The target is a monooxygenase from the Mycobacterium ulcerans group.

Target sequence: MSAREQHASTTVGIVLMKSEEADGTVAYFTAECPQVRIQDRHTFYLCETEGMIRIPLAEVEEFLGKPLTMSRFLVVMSSYYGRARVEDDAFVITSEMSQLEPASS

Starting nanobody, numbered sequentially along the chain: DVQLVESGGGLVQPGGSLRLSCAASGFISSLNIMGWFRQAPGKEREFIGAIFLGNGRTFYAVSEKGRFTISRDNSKNTLYLQMNSLRPEDTAVYYCAAINLNYGEGGQFQYWGQGTLVTVSS

Here is the predicted structure of the unmutated complex.
């Protein structure tokens, strides 16, 4: 996604097409990540915060009540802004300013 | 303005069942999610589960073991919590809560009821 506050160096965001997987992810955010701002845009959710969004699929599965693979999650996630990567079965987006190559940890 | 009022709390023996109700009134047409929390004496408030009002999908906290079921009536103005196989550790004040995703601080529950006490004891 590149249309809205694109290039905001500290804001990160994802777009989730409405689905049971998206509802599970929103449930995860409401329970565990209240700093994530969520907008209901009818056919999709826009989820935004400052710095980082981390979505451990195992946590989403607990709210969804069934298995969720990374490939299935990526079908639901139609776009994002920030630097994205997969860590330990989690989808992670970090801001471009904080994405200078991490040395360790 | 949104008001949430819980009812149905009371004393119940271990192994028993109880159904809590939450009546929602006011400007409720824009609510996206309603849910249940509980708070035992001396403990932090604990999320139980929630329902998406648009499609009826329910979600439960990881710690729930399938003894509690969230539902709502056809009017979507009343949320229920069916609690089965109750144990003394379920003793708590139970709160109804709601989110308007488009108006509040995003994912945080914004509207809260006053709570209803459930005591599980012989």
């Amino acid at each position: 996604m590149s249309a809205r506050e694109q290039h905001a160096s500290t804001t990160v965001g994802i777009v989730l097409m409405k689905s049971e997987e998206a509802d599970g992810t929103v449930a995860y955010f409401t329970a565990e990540c209240p700093q994530v701002r969520i907008q209901d845009r009818h056919t999709f959710y826009l989820c935004e915060t400052e710095g980082m969004i981390r979505i451990p699929l195992a946590e989403v599965e607990e709210f969804l009540g069934k298995p969720l693979t990374m490939s299935r999650f990526l079908v639901v996630m139609s776009s994002y802004y920030g630097r994205a990567r997969v860590e330990d079965d989690a989808f992670v987006i970090t801001s471009e300013m904080s994405q200078l190559e991490p040395a360790s940890s | 303005d949104v008001q949430l009022v819980e009812s149905g709390g009371g004393l119940v023996q271990p192994g028993g069942s109880l159904r809590l109700s939450c009546a929602a009134s006011g400007f409720i047409s824009s609510l996206n999610i309603m849910g249940w929390f509980r708070q035992a004496p001396g403990k932090e408030r604990e999320f139980i589960g929630a329902i998406f009002l648009g499609n009826g999908r329910t979600f439960y906290a990881v710690s729930e073991k399938g003894r509690f079921t969230i539902s709502r009536d056809n009017s979507k103005n009343t949320l229920y919590l069916q609690m089965n196989s109750l144990r003394p550790e379920d003793t708590a004040v139970y709160y109804c809560a709601a989110i308007n995703l488009n108006y509040g601080e995003g994912g945080q529950f914004q509207y809260w009821g006053q709570g209803t006490l459930v005591t599980v004891s012989s």

All structures and binding outcomes described here are computed predictions, not measurements.

What happens with F to N at position 52 and G to D at position 106? The binder's F52, in CDR2, rests against target D23 and V26, while G106, in CDR3, grazes target V36, R37 and I38. The variant is predicted to bind far more weakly than the starting design, our first reference. No reliable pose emerges, and neither mutation can be blamed alone.

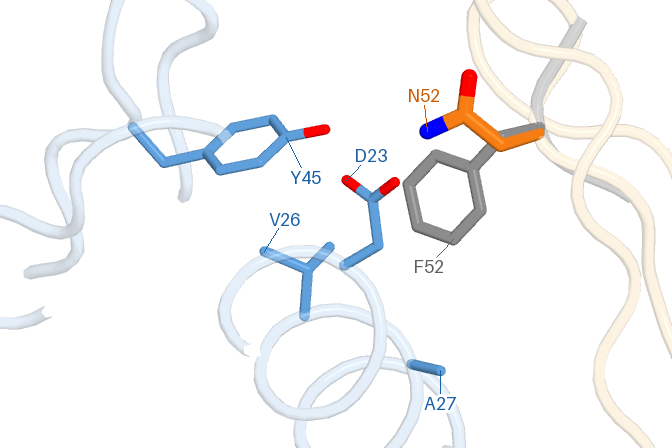
F to N at position 52, overlaid on the earlier pose near target D23, V26, A27 and Y45, with the old side chain gray, the new orange and target residues blue. Each close-up shows one of several predicted models, with close polar atoms joined by dashes; the text follows the consensus of the predictions, so the two can differ.

What about N to D at position 55 with L to G at position 101? N55 in CDR2 hydrogen-bonds to target D23, and L101 in CDR3 lies against target I38. Predicted binding is much weaker, with no dependable placement of the binder. Repulsion between aspartates, loss of a hydrophobic contact, or both could be responsible.

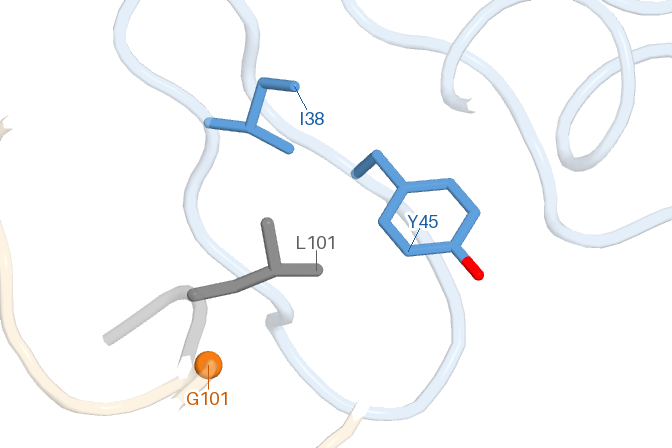
L to G at position 101, overlaid on the earlier pose beside target I38 and Y45.

How does CDR3 respond to E to G at position 105 and G to R at position 107? E105 brushes target P34, and G107 shares a backbone hydrogen bond with target V36. This design is predicted to bind more tightly and becomes the reference. Both new residues lightly touch target R37, G105 also grazes Q39, and binder Q108 leaves target P34. Binder G106 now bonds to the backbone of target I38, so the loop may have settled differently.

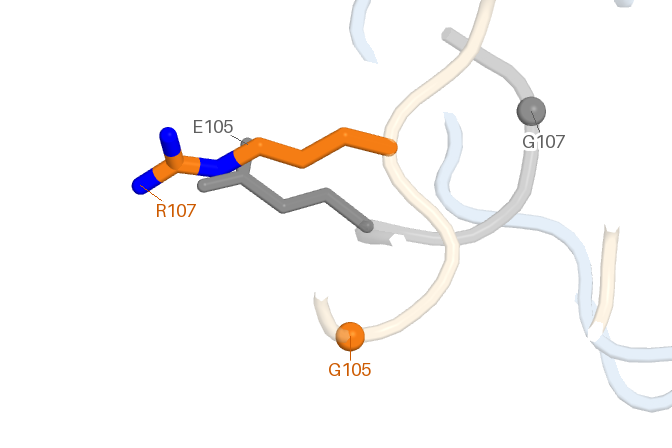
G to R at position 107 and E to G at position 105, with the old binder overlaid on the new pose.

What does G to E at position 106 do, given that glycine's backbone bond to target I38? The variant is predicted to bind more weakly. Glutamate finds no lasting contact, which suggests that a long, charged side chain fits poorly beside this target strand.

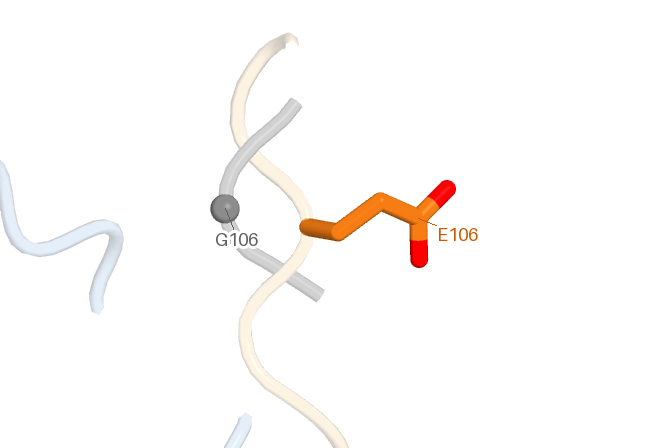
G to E at position 106, with the old binder overlaid on the new pose.

What follows from F to Y at position 109, a CDR3 residue that leans on target T30? The design is predicted to bind far more tightly and is the new reference. Tyrosine keeps the T30 contact, binder K65 gains a hydrogen bond to the backbone of target E62, and binder Q108 returns to target P34. The added hydroxyl has no evident partner, so its effect may be indirect.

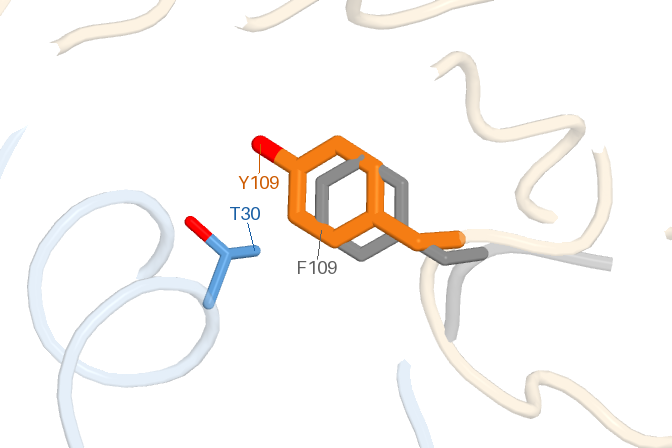
F to Y at position 109, beside target T30.

How do R to N at position 57 and G to S at position 106 fare together? R57 in CDR2 touches target E20 and forms a salt bridge with D23, while G106 bonds to target I38. Weaker binding is predicted. N57 hydrogen-bonds to D23, but S106 only skims target P34, and binder K65 and Q108 each lose a hydrogen bond. These losses may add up.

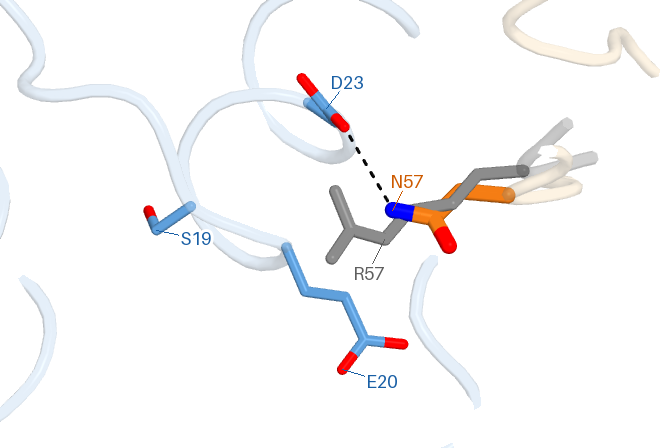
R to N at position 57, near target S19, E20 and D23.

And R to N at position 57 alone, replacing the same salt-bridging arginine? Predicted binding is about unchanged, and the reference stays. Asparagine again hydrogen-bonds to target D23, and binder F59 reaches target L64, perhaps offsetting lost bonds, including the one to target I38. By comparison, serine appears to have contributed to the previous decline.

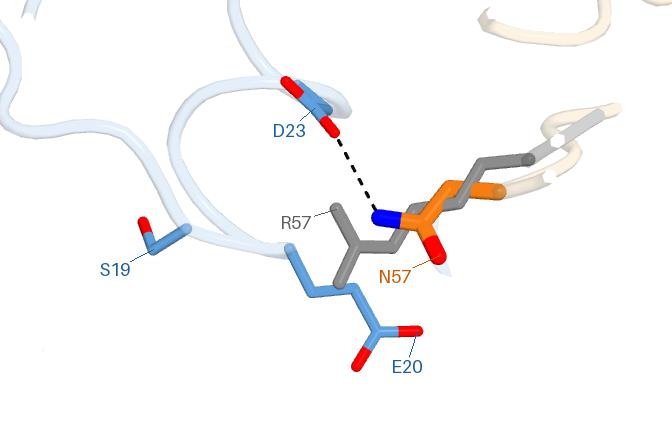
The single mutation R to N at position 57, with target S19, E20 and D23.

What comes of L to V at position 101 with G to R at position 106? Here L101 contacts target I38, Q39, D40 and Y45, and G106 pairs with the I38 backbone. The variant is predicted to bind much more weakly. Valine no longer reaches Y45, arginine makes no stable contact, and binder Q108 loses its hold on target T30, C33 and V36. A bulky residue at 106 may displace the loop, though the two effects cannot be separated.

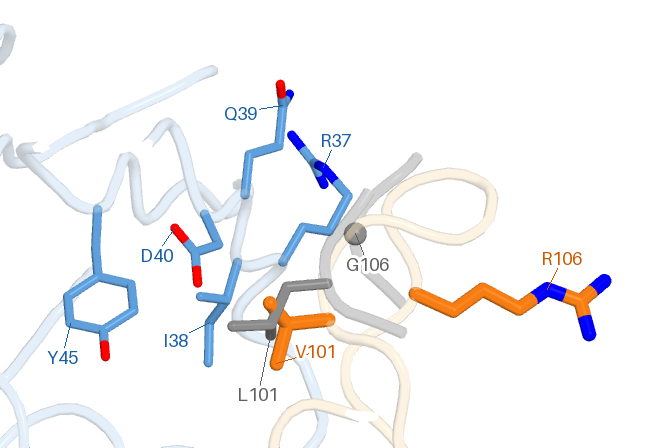
L to V at position 101 and G to R at position 106, with target R37 through D40 and Y45.

What if the mutations are N to K at position 102 and G to V at position 106? In CDR3, N102 hydrogen-bonds to the backbone of target D40, and G106 to that of I38. The prediction is essentially level, so neither is kept. Lysine only grazes target Q39 and D40, but valine preserves the I38 bond and binder L101 gains a backbone bond to D40. Binder R107 presses against target R37, where like charges may cancel some benefit.

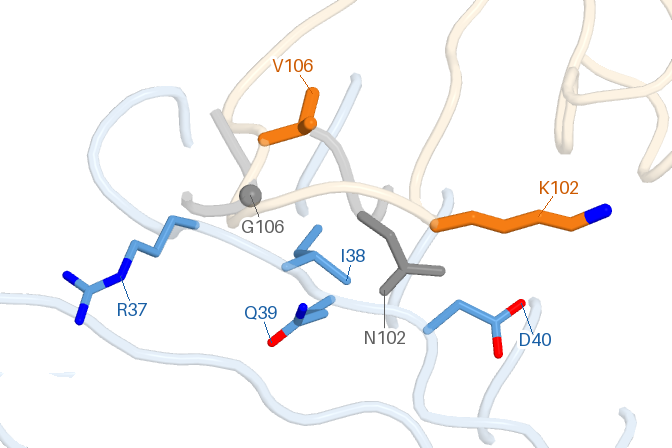
G to V at position 106 and N to K at position 102, along target R37 through D40.

How does Y to H at position 109 play out, where tyrosine rests on target T30? Binding is predicted to be far weaker. Histidine holds no steady contact, and the bonds from binder G106 to target I38 and binder Q108 to target C33 disappear. A larger, less polar ring may be needed to brace the loop.

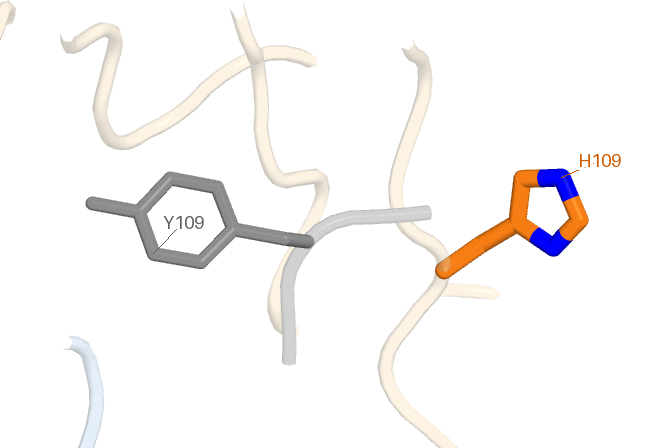
Y to H at position 109, with the old binder overlaid on the new pose.

What is the effect of L to P at position 53 with G to S at position 106? L53 in CDR2 has no consistent target contact, while G106 has its bond to target I38. The variant is expected to bind about as tightly as the reference, which stands. Proline also stays clear of the target, serine merely brushes target R37, and binder F59 gains target L64. The contacts do not clearly explain why losing the I38 bond costs so little.

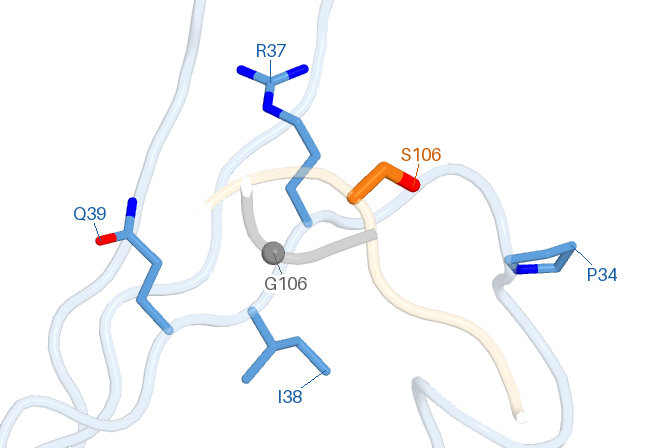
G to S at position 106, near target P34, R37, I38 and Q39.

What about Q to M at position 108? This CDR3 glutamine touches target T30, P34 and I38 and hydrogen-bonds to the backbones of C33 and V36. Predicted binding hardly moves, and glutamine is retained. Methionine keeps only the P34 contact, suggesting that the glutamine's bonds bring little net benefit.

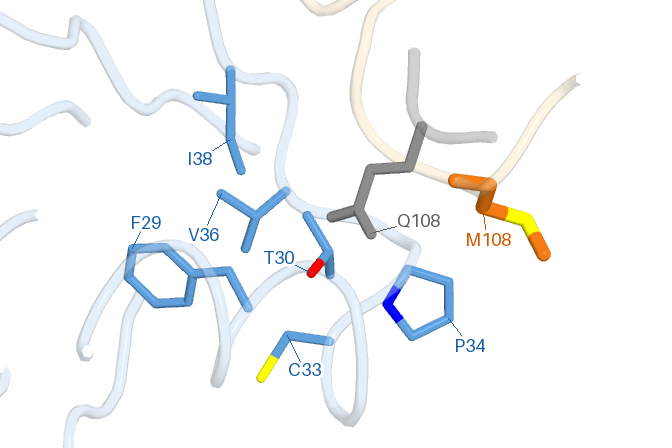
Q to M at position 108, among target F29, T30, C33, P34, V36 and I38.

Where do G to S at position 106 and Y to K at position 109 lead? The old residues engage target I38 and T30, respectively. This pair is predicted to bind far more weakly. Neither new residue keeps a stable contact. Since serine was tolerated alongside P53, losing the aromatic ring is the likelier main cause.

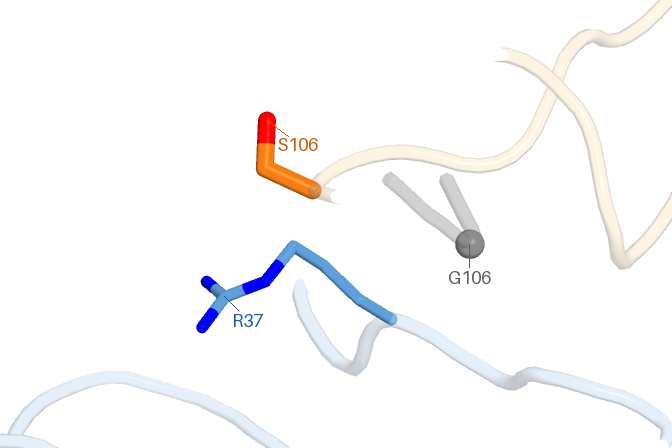
G to S at position 106 near target R37, with the old binder overlaid on the new pose.

What happens when N to K at position 102 comes with G to A at position 106? The old residues bond to the backbones of target D40 and I38. Tighter binding is predicted, and both mutations enter the reference. Lysine has no steady contact, but alanine keeps the I38 bond, the backbones of binder L101 and Y103 gain bonds to target D40 and Q39, and binder R107 meets target P34. Only alanine distinguishes this trial from the one with K102 and V106, so its smaller side chain probably fits the strand better.

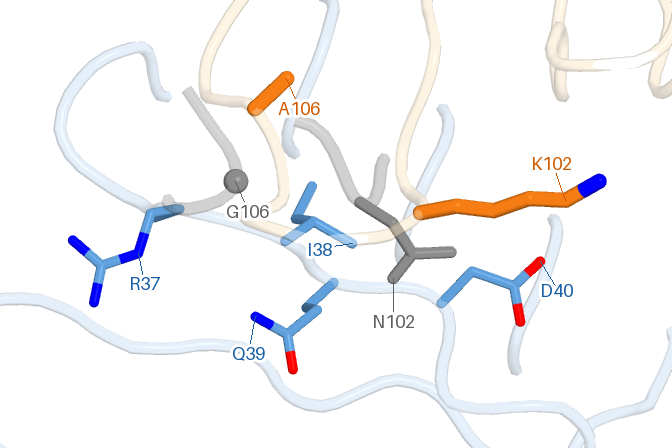
G to A at position 106 and N to K at position 102, along target R37 through D40.

How does the binder take N to H at position 55 with L to K at position 101? N55 hydrogen-bonds to target D23, while L101 covers target I38 and pairs with the D40 backbone. It is predicted to bind much more weakly, and no trustworthy pose results. A charge against hydrophobic I38 is a plausible cause, but histidine may contribute too.

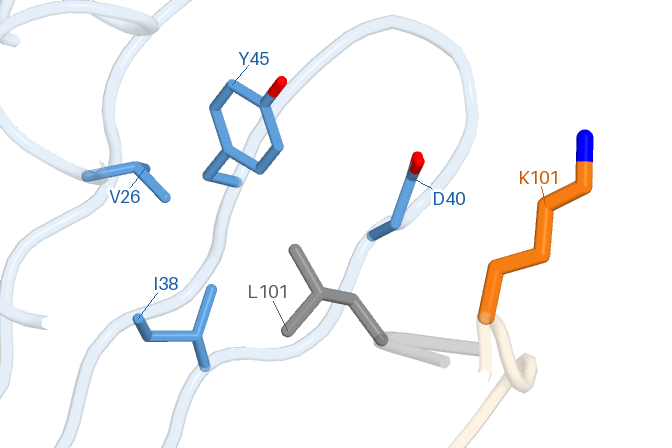
L to K at position 101, with target V26, I38, D40 and Y45.

What does R to Q at position 57 do, where arginine touches target E20 and pairs with D23? The prediction is far weaker binding. Glutamine keeps E20 but loses D23, and binder Y103 loses its bond to target Q39. Asparagine, tolerated in an earlier reference, still bonded to D23, so engaging that aspartate may matter more than carrying a positive charge.

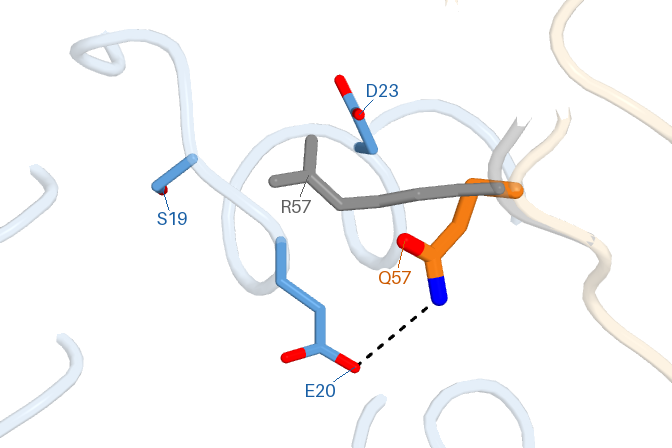
R to Q at position 57, near target S19, E20 and D23.

The best design, predicted to bind far more tightly than the start, carries N to K at position 102, E to G at 105, G to A at 106, G to R at 107 and F to Y at 109.

Its sequence: DVQLVESGGGLVQPGGSLRLSCAASGFISSLNIMGWFRQAPGKEREFIGAIFLGNGRTFYAVSEKGRFTISRDNSKNTLYLQMNSLRPEDTAVYYCAAINLKYGGARQYQYWGQGTLVTVSS

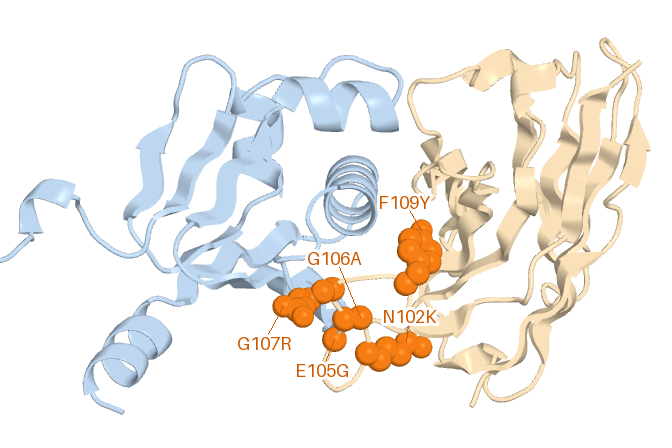
The final complex, with the target pale blue, the binder pale orange and side chains that differ from the start as orange spheres.

The predictions favor a binder that covers the target's helical face and runs CDR3 along the strand from R37 to D40. On the helices, binder F47, F52 and F59 supply aromatic packing, while N55 and R57 engage target D23. Position 57 appears to need a side chain that bonds to this aspartate, as arginine and asparagine do. Against target T30, tyrosine at 109 gives the clearest single gain.

Along the strand, the favored arrangement is leucine at 101 against target I38 and alanine at 106, accompanied by lysine at 102, with backbone hydrogen bonds to target I38 and D40. Binder positions 53 and 108 look more forgiving. The predictions argue against long, charged residues at 106, histidine or lysine at 109 and glutamine at 57. Replacing binder F52, N55 or L101 also looks risky, although that evidence comes only from paired mutations.